The surface that the binder covered on 6-pyruvoyl tetrahydrobiopterin synthase from Thermoproteota comprised an exposed strand edge, a neighbouring hydrophobic patch and a rim of loops and short helices. The starting design, a 91-residue minibinder, paired its first strand with that edge and laid its first helix across the patch. All structures and binding outcomes described here were computed, not measured.

Target sequence: MGATVKRITRIGIEGLRFESIHYTPDSPRSQLHGHTFKVDIVVEGEPDSSGMIIDFRRLRKIVESIIAEWDQAVIMPLKDKEHIKISGPFNVKHVLIPFNTATTENIACTLLEKLLNRLKREDDVYPRLHSVLVRVWESYDRYAECIGELK

Starting binder: SNAVIAELPWGGKLVLKLTFRPKSPEDYTRKNIFAAEAEALAVAGALLSKLQKRPLTNEEFREAARREVSKARKAVGPIFDIEAEVRDVNN

Folding the sequences together gives this model.
């Protein structure tokens, strides 16, 4: 193999959505008006022989399976489970995240962790990945990103 | 029960208990119950935020709770009767 330039490409999917509620220590009320989260994913890596990192539909299905758990859920830090007791008649889902606060940044990083764990099972894709980025929009004009650097 | 109940212990001494009851059978829907749980979480988050910054006296906590409950009443009061009770856990 000669000293050829290795091609690194970047692909993304946008506009995946889930409806949920979260709170933060500083601004809990703003979440009631922006209850729809939009998720974008960017993957960077080495193309295979067909020129692809991963098929767009395959990536989208993986991400959709992750965020479906979050739809119609209340998102809270795991530590708050012992301090906030909420019960109700419809068994509303509570999604616990491994951070001290349920900020949009920490939501993005939780989704990134779940996505990376899922992608590790894709033996034909994962070794070629260089980074994965999760972008979460909490409203039309505000977002947070979490980036996982693999290489 | 058709009520959302939230309990918010803090400082080891006080508990805020919120009960959201639909005003009518027609208001007893999954969407409305989700909204009540959202308001309960918003109250909890606001109070926890204050406590993370500094300890509060019992009176400061009661005042903060009244303000947050007032916001919850504005948000979902047309649909829910909201009962709020602050009690001492150790009495």
């Amino acid at each position: 193999m000669g000293a050829t330039v290795k091609r690194i490409t970047r692909i993304g999917i946008e506009g995946l959505r889930f409806e949920s509620i979260h709170y933060t220590p500083d601004s809990p009320r703003s979440q009631l008006h922006g209850h729809t989260f939009k998720v974008d994913i960017v993957v960077e890596g080495e193309p295979d022989s067909s020129g692809m990192i991963i098929d767009f539909r395959r990536l989208r299905k993986i991400v959709e399976s992750i965020i479906a758990e979050w739809d119609q859920a209340v998102i809270m830090p795991l530590k708050d489970k012992e301090h906030i007791k909420i019960s109700g008649p419809f068994n509303v889902k509570h999604v616990l995240i491994p951070f001290n606060t349920a900020t949009t940044e920490n939501i993005a990083c939780t989704l990134l962790e779940k996505l990376l764990n899922r992608l590790k099972r894709e033996d034909d894709v994962y070794p070629r990945l260089h980074s994965v980025l999760v972008r979460v929009w909490e409203s039309y004009d505000r977002y947070a990103e979490c980036i996982g650097e693999l290489k | 029960s058709n009520a959302v109940i939230a309990e918010l212990p803090w400082g080891g001494k006080l508990v805020l208990k919120l009960t959201f009851r639909p005003k009518s059978p027609e208001d007893y829907t999954r969407k409305n119950i989700f909204a009540a749980e959202a308001e309960a979480l918003a109250v909890a988050g606001a109070l926890l935020s204050k406590l993370q910054k500094r300890p509060l006296t019992n009176e400061e906590f009661r005042e903060a709770a009244r303000r947050e409950v007032s916001k919850a009443r504005k948000a979902v009061g047309p649909i829910f009767d909201i009962e709020a009770e602050v009690r001492d856990v150790n009495n």

Each candidate was made from, and compared with, the best design so far, called the incumbent.

The binder was first changed by isoleucine in place of Lys53. What followed for predicted binding was impairment. The lysine, on the first helix, had formed a salt bridge with target Asp26, which isoleucine could not do. That loss may have mattered, but the candidate had no reliable pose to inspect.

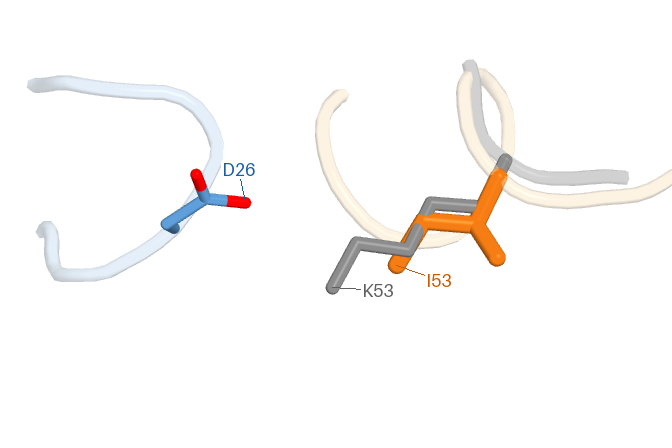
Isoleucine in place of Lys53 near target Asp26, laid onto the earlier pose, with the old side chain gray, the new one orange and target residues blue. In every panel, a dashed line is a polar contact in that particular model; some don't hold up in repeat predictions, and the text doesn't count them.

The reading on glutamate in place of Ala46 was a probable loss in computed affinity. This helix alanine had made no lasting contact, and the new complex could not be modelled with confidence, so the cause remained open.

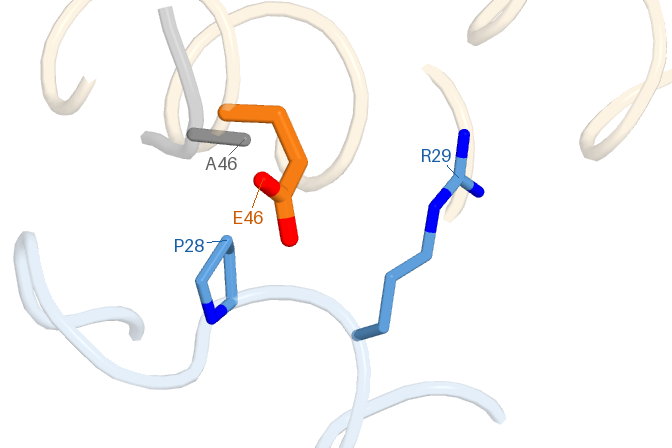
Glutamate in place of Ala46, with target Pro28 and Arg29.

In the computational screen, tyrosine in place of Glu37 together with alanine in place of Gly45 was predicted to strengthen binding greatly. Glu37 had rested on target Ile86 and Val92 and hydrogen-bonded to His94. Tyrosine gave up that bond but extended the packing to Ser87 and Gly88 and hydrogen-bonded to the Gly88 backbone. Further along the helix, alanine settled against target Tyr23 and Pro25, which glycine had only grazed. Both plausibly filled space, though their shares could not be separated. The candidate became the incumbent.

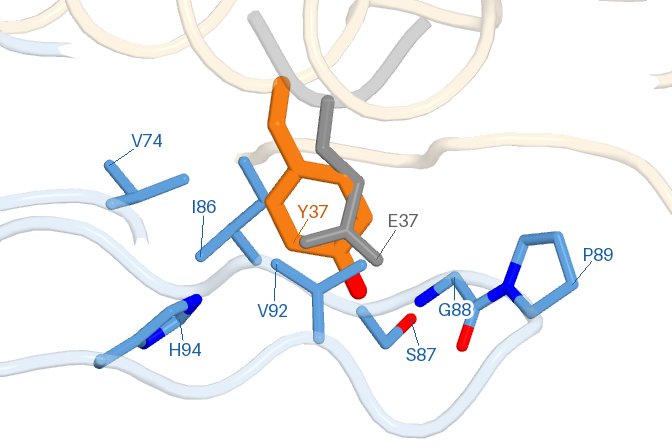
Tyrosine in place of Glu37, with target Ile86, Ser87, Gly88, Val92 and His94.

As far as binding went, leucine in place of Tyr37 was predicted to be detrimental. Leucine packed against target Ile21, Val74, Ile86 and Val92 but lost Ser87, Gly88 and the hydrogen bond. Hydrophobicity alone apparently could not match the ring's reach and hydroxyl group.

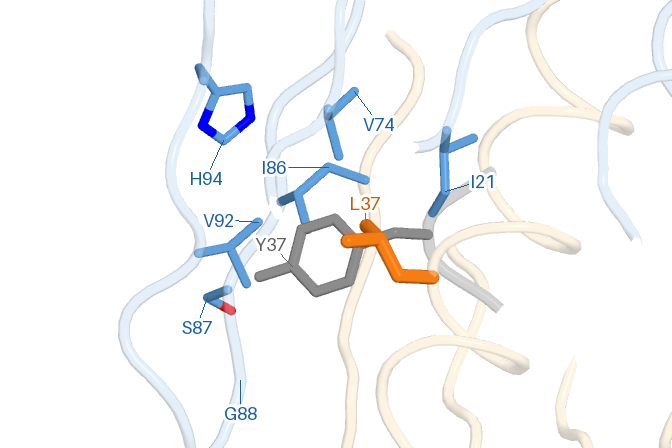
Leucine in place of Tyr37, with target Ile21, Val74, Ile86, Gly88 and Val92.

Glycine in place of Gln52 had no net effect on predicted binding. The glutamine had only brushed target Lys79 from the first helix, so there was probably little to lose. The incumbent stayed.

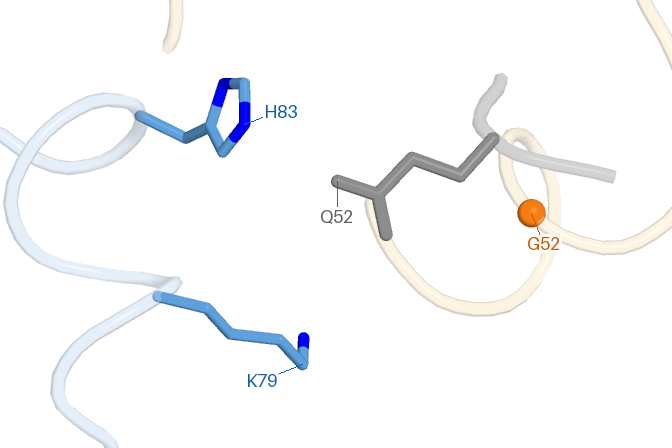
Glycine in place of Gln52, with target Lys79 and His83.

Serine in place of Arg30, combined with isoleucine in place of Ala45, probably made no real difference to computed affinity. Serine abandoned the arginine's packing and backbone hydrogen bond with target Phe90, while isoleucine kept target Tyr23 and exchanged Pro25 for Leu32. Either both replacements were tolerated or their effects cancelled, and neither was kept.

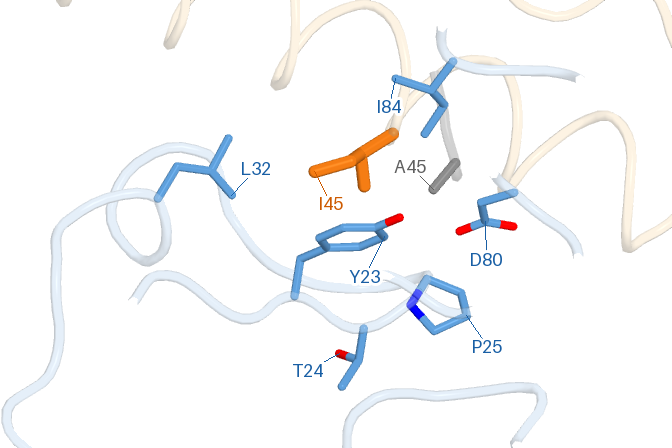
Isoleucine in place of Ala45, with target Tyr23, Pro25 and Leu32.

In the screen, aspartate in place of Tyr37 was predicted to weaken binding severely. Of the tyrosine's partners on the target, only Ile86 remained, and binder Val4 and Ala6 lost their hold on that residue. A short, charged side chain seemed to suit this largely nonpolar site much less than leucine had.

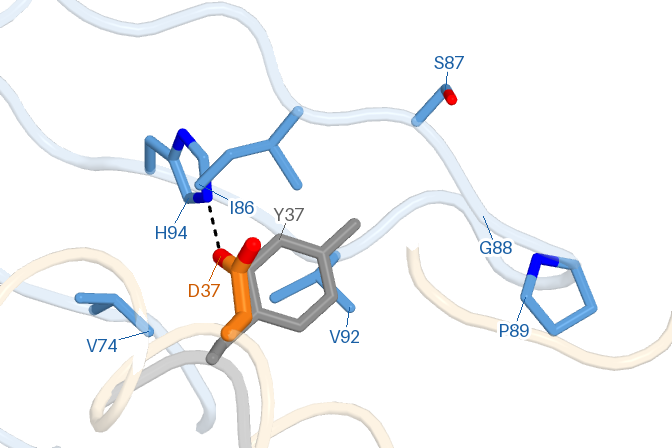
Aspartate in place of Tyr37, with target Ile86, Gly88 and Val92.

For binding to the target, glutamine in place of Leu48 was expected to be harmful. The helix leucine had leaned on target His83, whereas glutamine barely reached Asp80. Packing was apparently surrendered with nothing substantial in return.

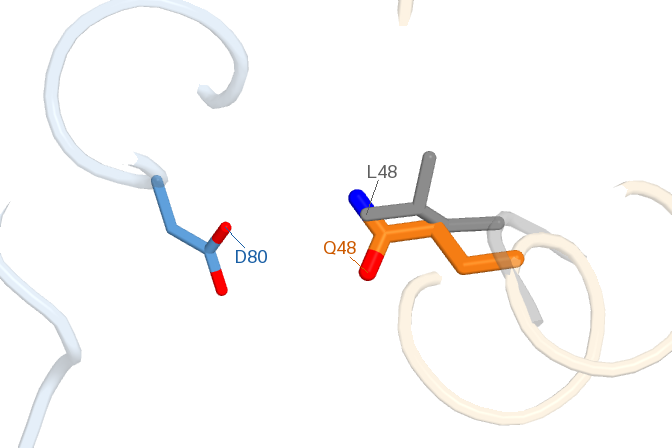
Glutamine in place of Leu48 near target Asp80, with the old binder laid onto the new pose.

The binder was next given tryptophan in place of Tyr28 and phenylalanine in place of Leu41, and predicted binding was impaired. In the binder's loop, tryptophan kept target Pro89 but lost Phe90. On the helix, phenylalanine added target Ile21 and Ile84 to the leucine's partners, Tyr23, Val74, Met76 and Ile86. Broader contact there did not secure a gain, but neither replacement could be blamed individually.

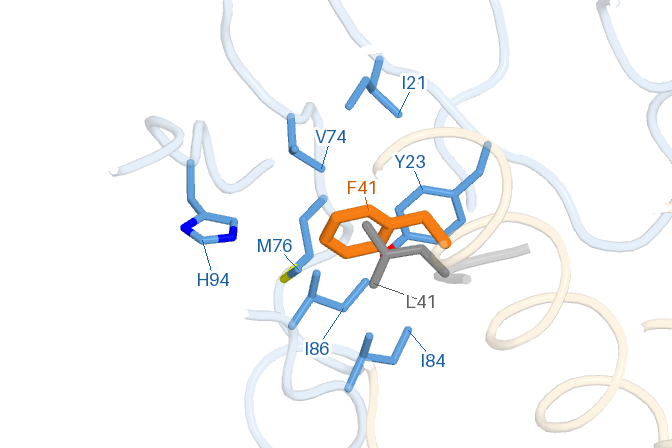
Phenylalanine in place of Leu41, with target Ile21, Tyr23, Val74, Met76, Ile84 and Ile86.

The verdict on leucine in place of Lys71 was probably no real change in computed affinity. On the second helix, the incumbent's lysine had no consistent partner. Leucine packed against target Arg29, seemingly to little effect, and was not retained.

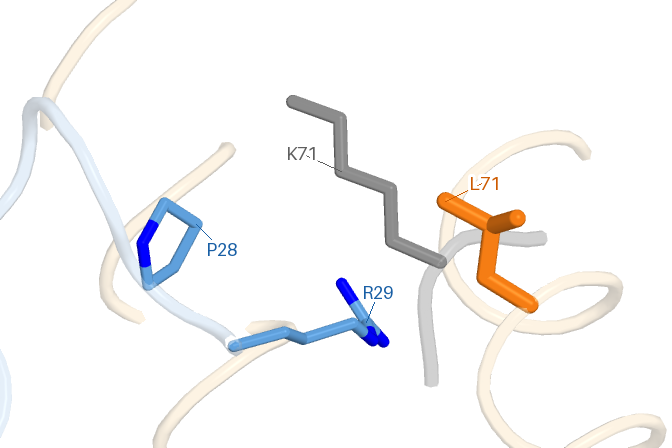
Leucine in place of Lys71, with target Pro28 and Arg29.

Glutamate in place of Leu41 was predicted to weaken binding drastically. The leucine had sat among target Tyr23, Val74, Met76 and Ile86, where a carboxylate would lose water without finding a countercharge. This explanation rested on the earlier structure, since the candidate yielded no trustworthy pose.

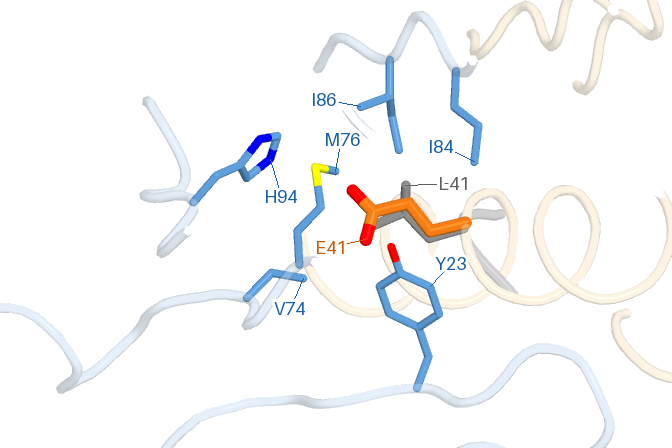
Glutamate in place of Leu41, laid onto the earlier pose, with target Tyr23, Val74, Met76 and Ile86.

As for aspartate in place of Ile33, the modelled effect on binding was detrimental. Aspartate still touched target Pro89 and Phe90 from the first helix, as isoleucine had, but binder Tyr28 lost both. The charge probably disturbed a small hydrophobic cluster around that target loop.

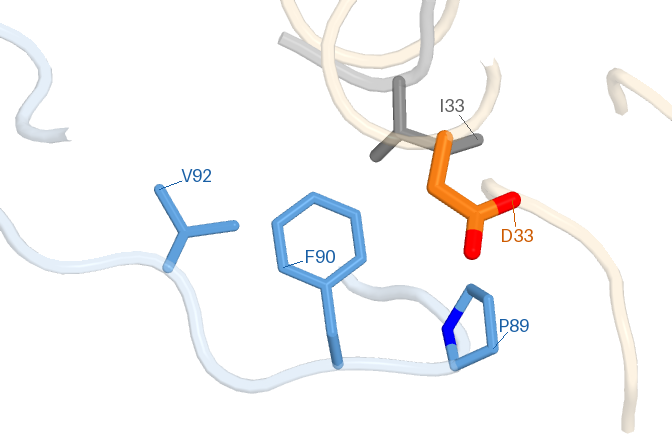
Aspartate in place of Ile33, with target Pro89, Phe90 and Val92.

The binder was then changed by lysine in place of Leu48, with no net effect on predicted binding. Lysine left target His83 but formed a salt bridge with Asp80 and a hydrogen bond to the Asn100 backbone. These bonds may have repaid the lost packing, as glutamine had failed to do. Leucine stayed in the incumbent.

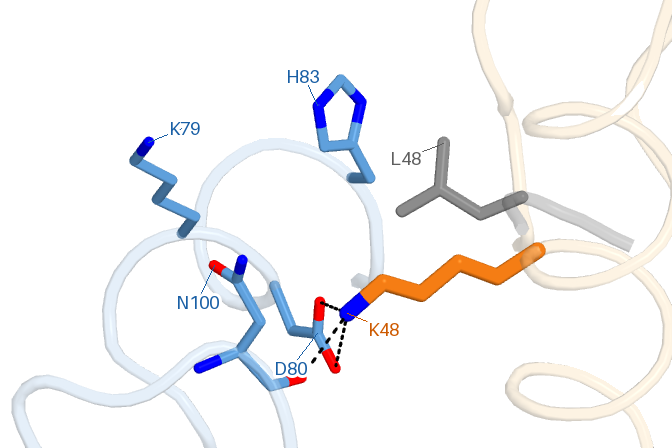
Lysine in place of Leu48, with target Asp80, His83 and Asn100.

The reading on tryptophan in place of Pro9 was a probable gain in computed affinity. Proline, on the first strand, had scarcely touched target His83. The tryptophan residue hydrogen-bonded through its backbone to His83, extending the strand pairing, and packed against His83 and Lys85. Binder Leu8 and Trp10 also came to rest on His83. This candidate became the incumbent.

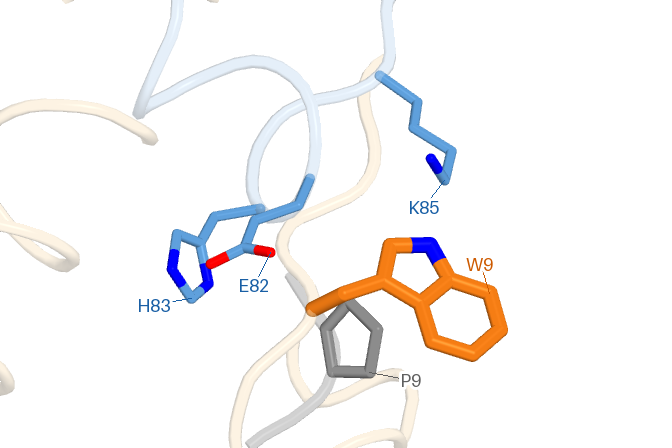
Tryptophan in place of Pro9, with target Glu82, His83 and Lys85.

In the screen, arginine in place of Trp9 was predicted to leave binding essentially unchanged. It lost the ring's packing and brought a like charge near target Lys85, yet preserved the backbone bonds to His83. The preceding gain therefore probably owed more to removing proline, which lacks an amide hydrogen and restricts the backbone, than to adding a ring. Tryptophan was retained.

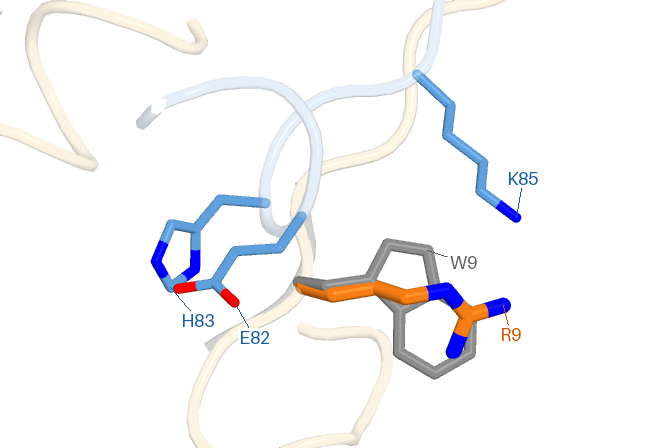
Arginine in place of Trp9, with target Glu82, His83 and Lys85.

As far as binding went, methionine in place of Glu39 was predicted to be beneficial. A salt bridge with target Arg29 gave way to packing against Arg29 and Leu32, while binder Ala38 also met Leu32 and binder Ala75 met Arg29. Nonpolar contact at this helix position was apparently worth more than the ion pair. The replacement entered the incumbent.

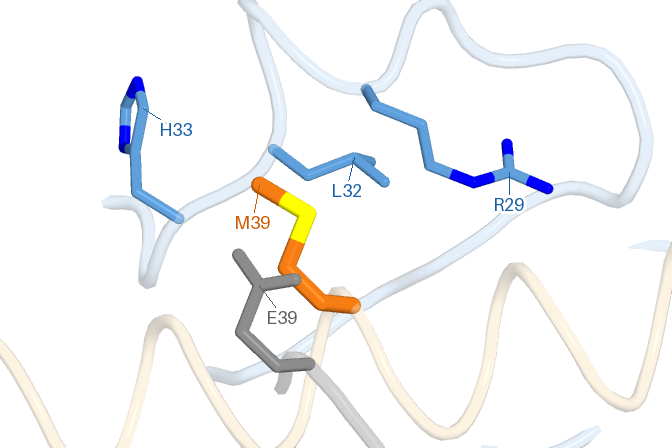
Methionine in place of Glu39, with target Arg29, Leu32 and His33.

Methionine in place of Tyr28, together with tyrosine in place of Gln52, brought no net change in predicted binding. Methionine held target Pro89 but lost Phe90, whereas the new tyrosine packed on target Lys79 and His83 and hydrogen-bonded to the latter. A loss may have offset a gain, and the pair was set aside.

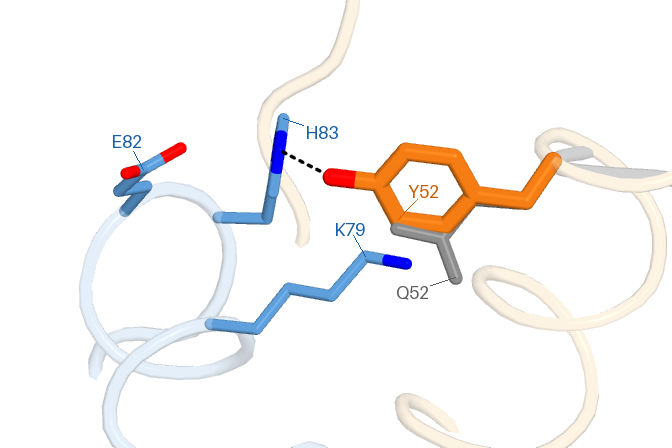
Tyrosine in place of Gln52, with target Lys79, Glu82 and His83.

Arginine in place of Ala35 probably made no real difference to computed affinity. Both residues rested against target His33 from the first helix, and the longer side chain found no further partner. Alanine remained.

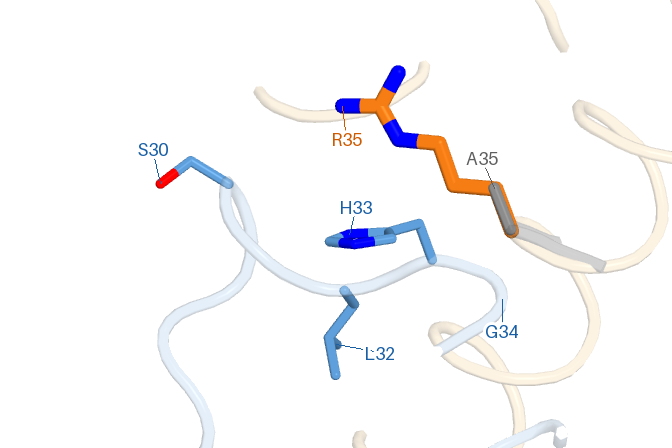
Arginine in place of Ala35, with target Ser30, Leu32, His33 and Gly34.

The best design overall carried Trp9, Tyr37, Met39 and Ala45. It had a confidently modelled interface and was predicted to bind far better than the starting design.

Final binder: SNAVIAELWWGGKLVLKLTFRPKSPEDYTRKNIFAAYAMALAVAAALLSKLQKRPLTNEEFREAARREVSKARKAVGPIFDIEAEVRDVNN

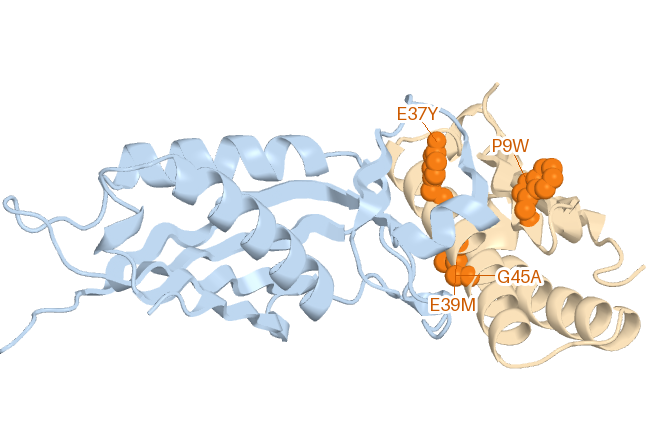
The final complex, with the target pale blue, the binder pale orange and the side chains that differ from the start as orange spheres.

Taken together, the predictions favored a binder that filled the hydrophobic patch and paired its backbone with the strand edge. Position 37 did best with tyrosine, spanning target Ile86 to Val92 and hydrogen-bonding to the Gly88 backbone. Position 41 suited leucine against target Tyr23, Val74 and Ile86, and position 33 suited isoleucine against Pro89 and Phe90. Binder residues 5, 7 and 9 paired with target Ser87, Lys85 and His83, and at position 9 a free backbone amide seemed more important than the side chain.

Around this core, the predictions favored methionine at 39 against target Arg29 and Leu32, and either leucine or lysine at 48. Alanine sufficed at 45, while positions 35, 52 and 71 appeared permissive. They disfavored acidic side chains at 37 and 41 above all, and also at 33 and 46, along with proline at 9, glutamine at 48 and isoleucine in place of Lys53.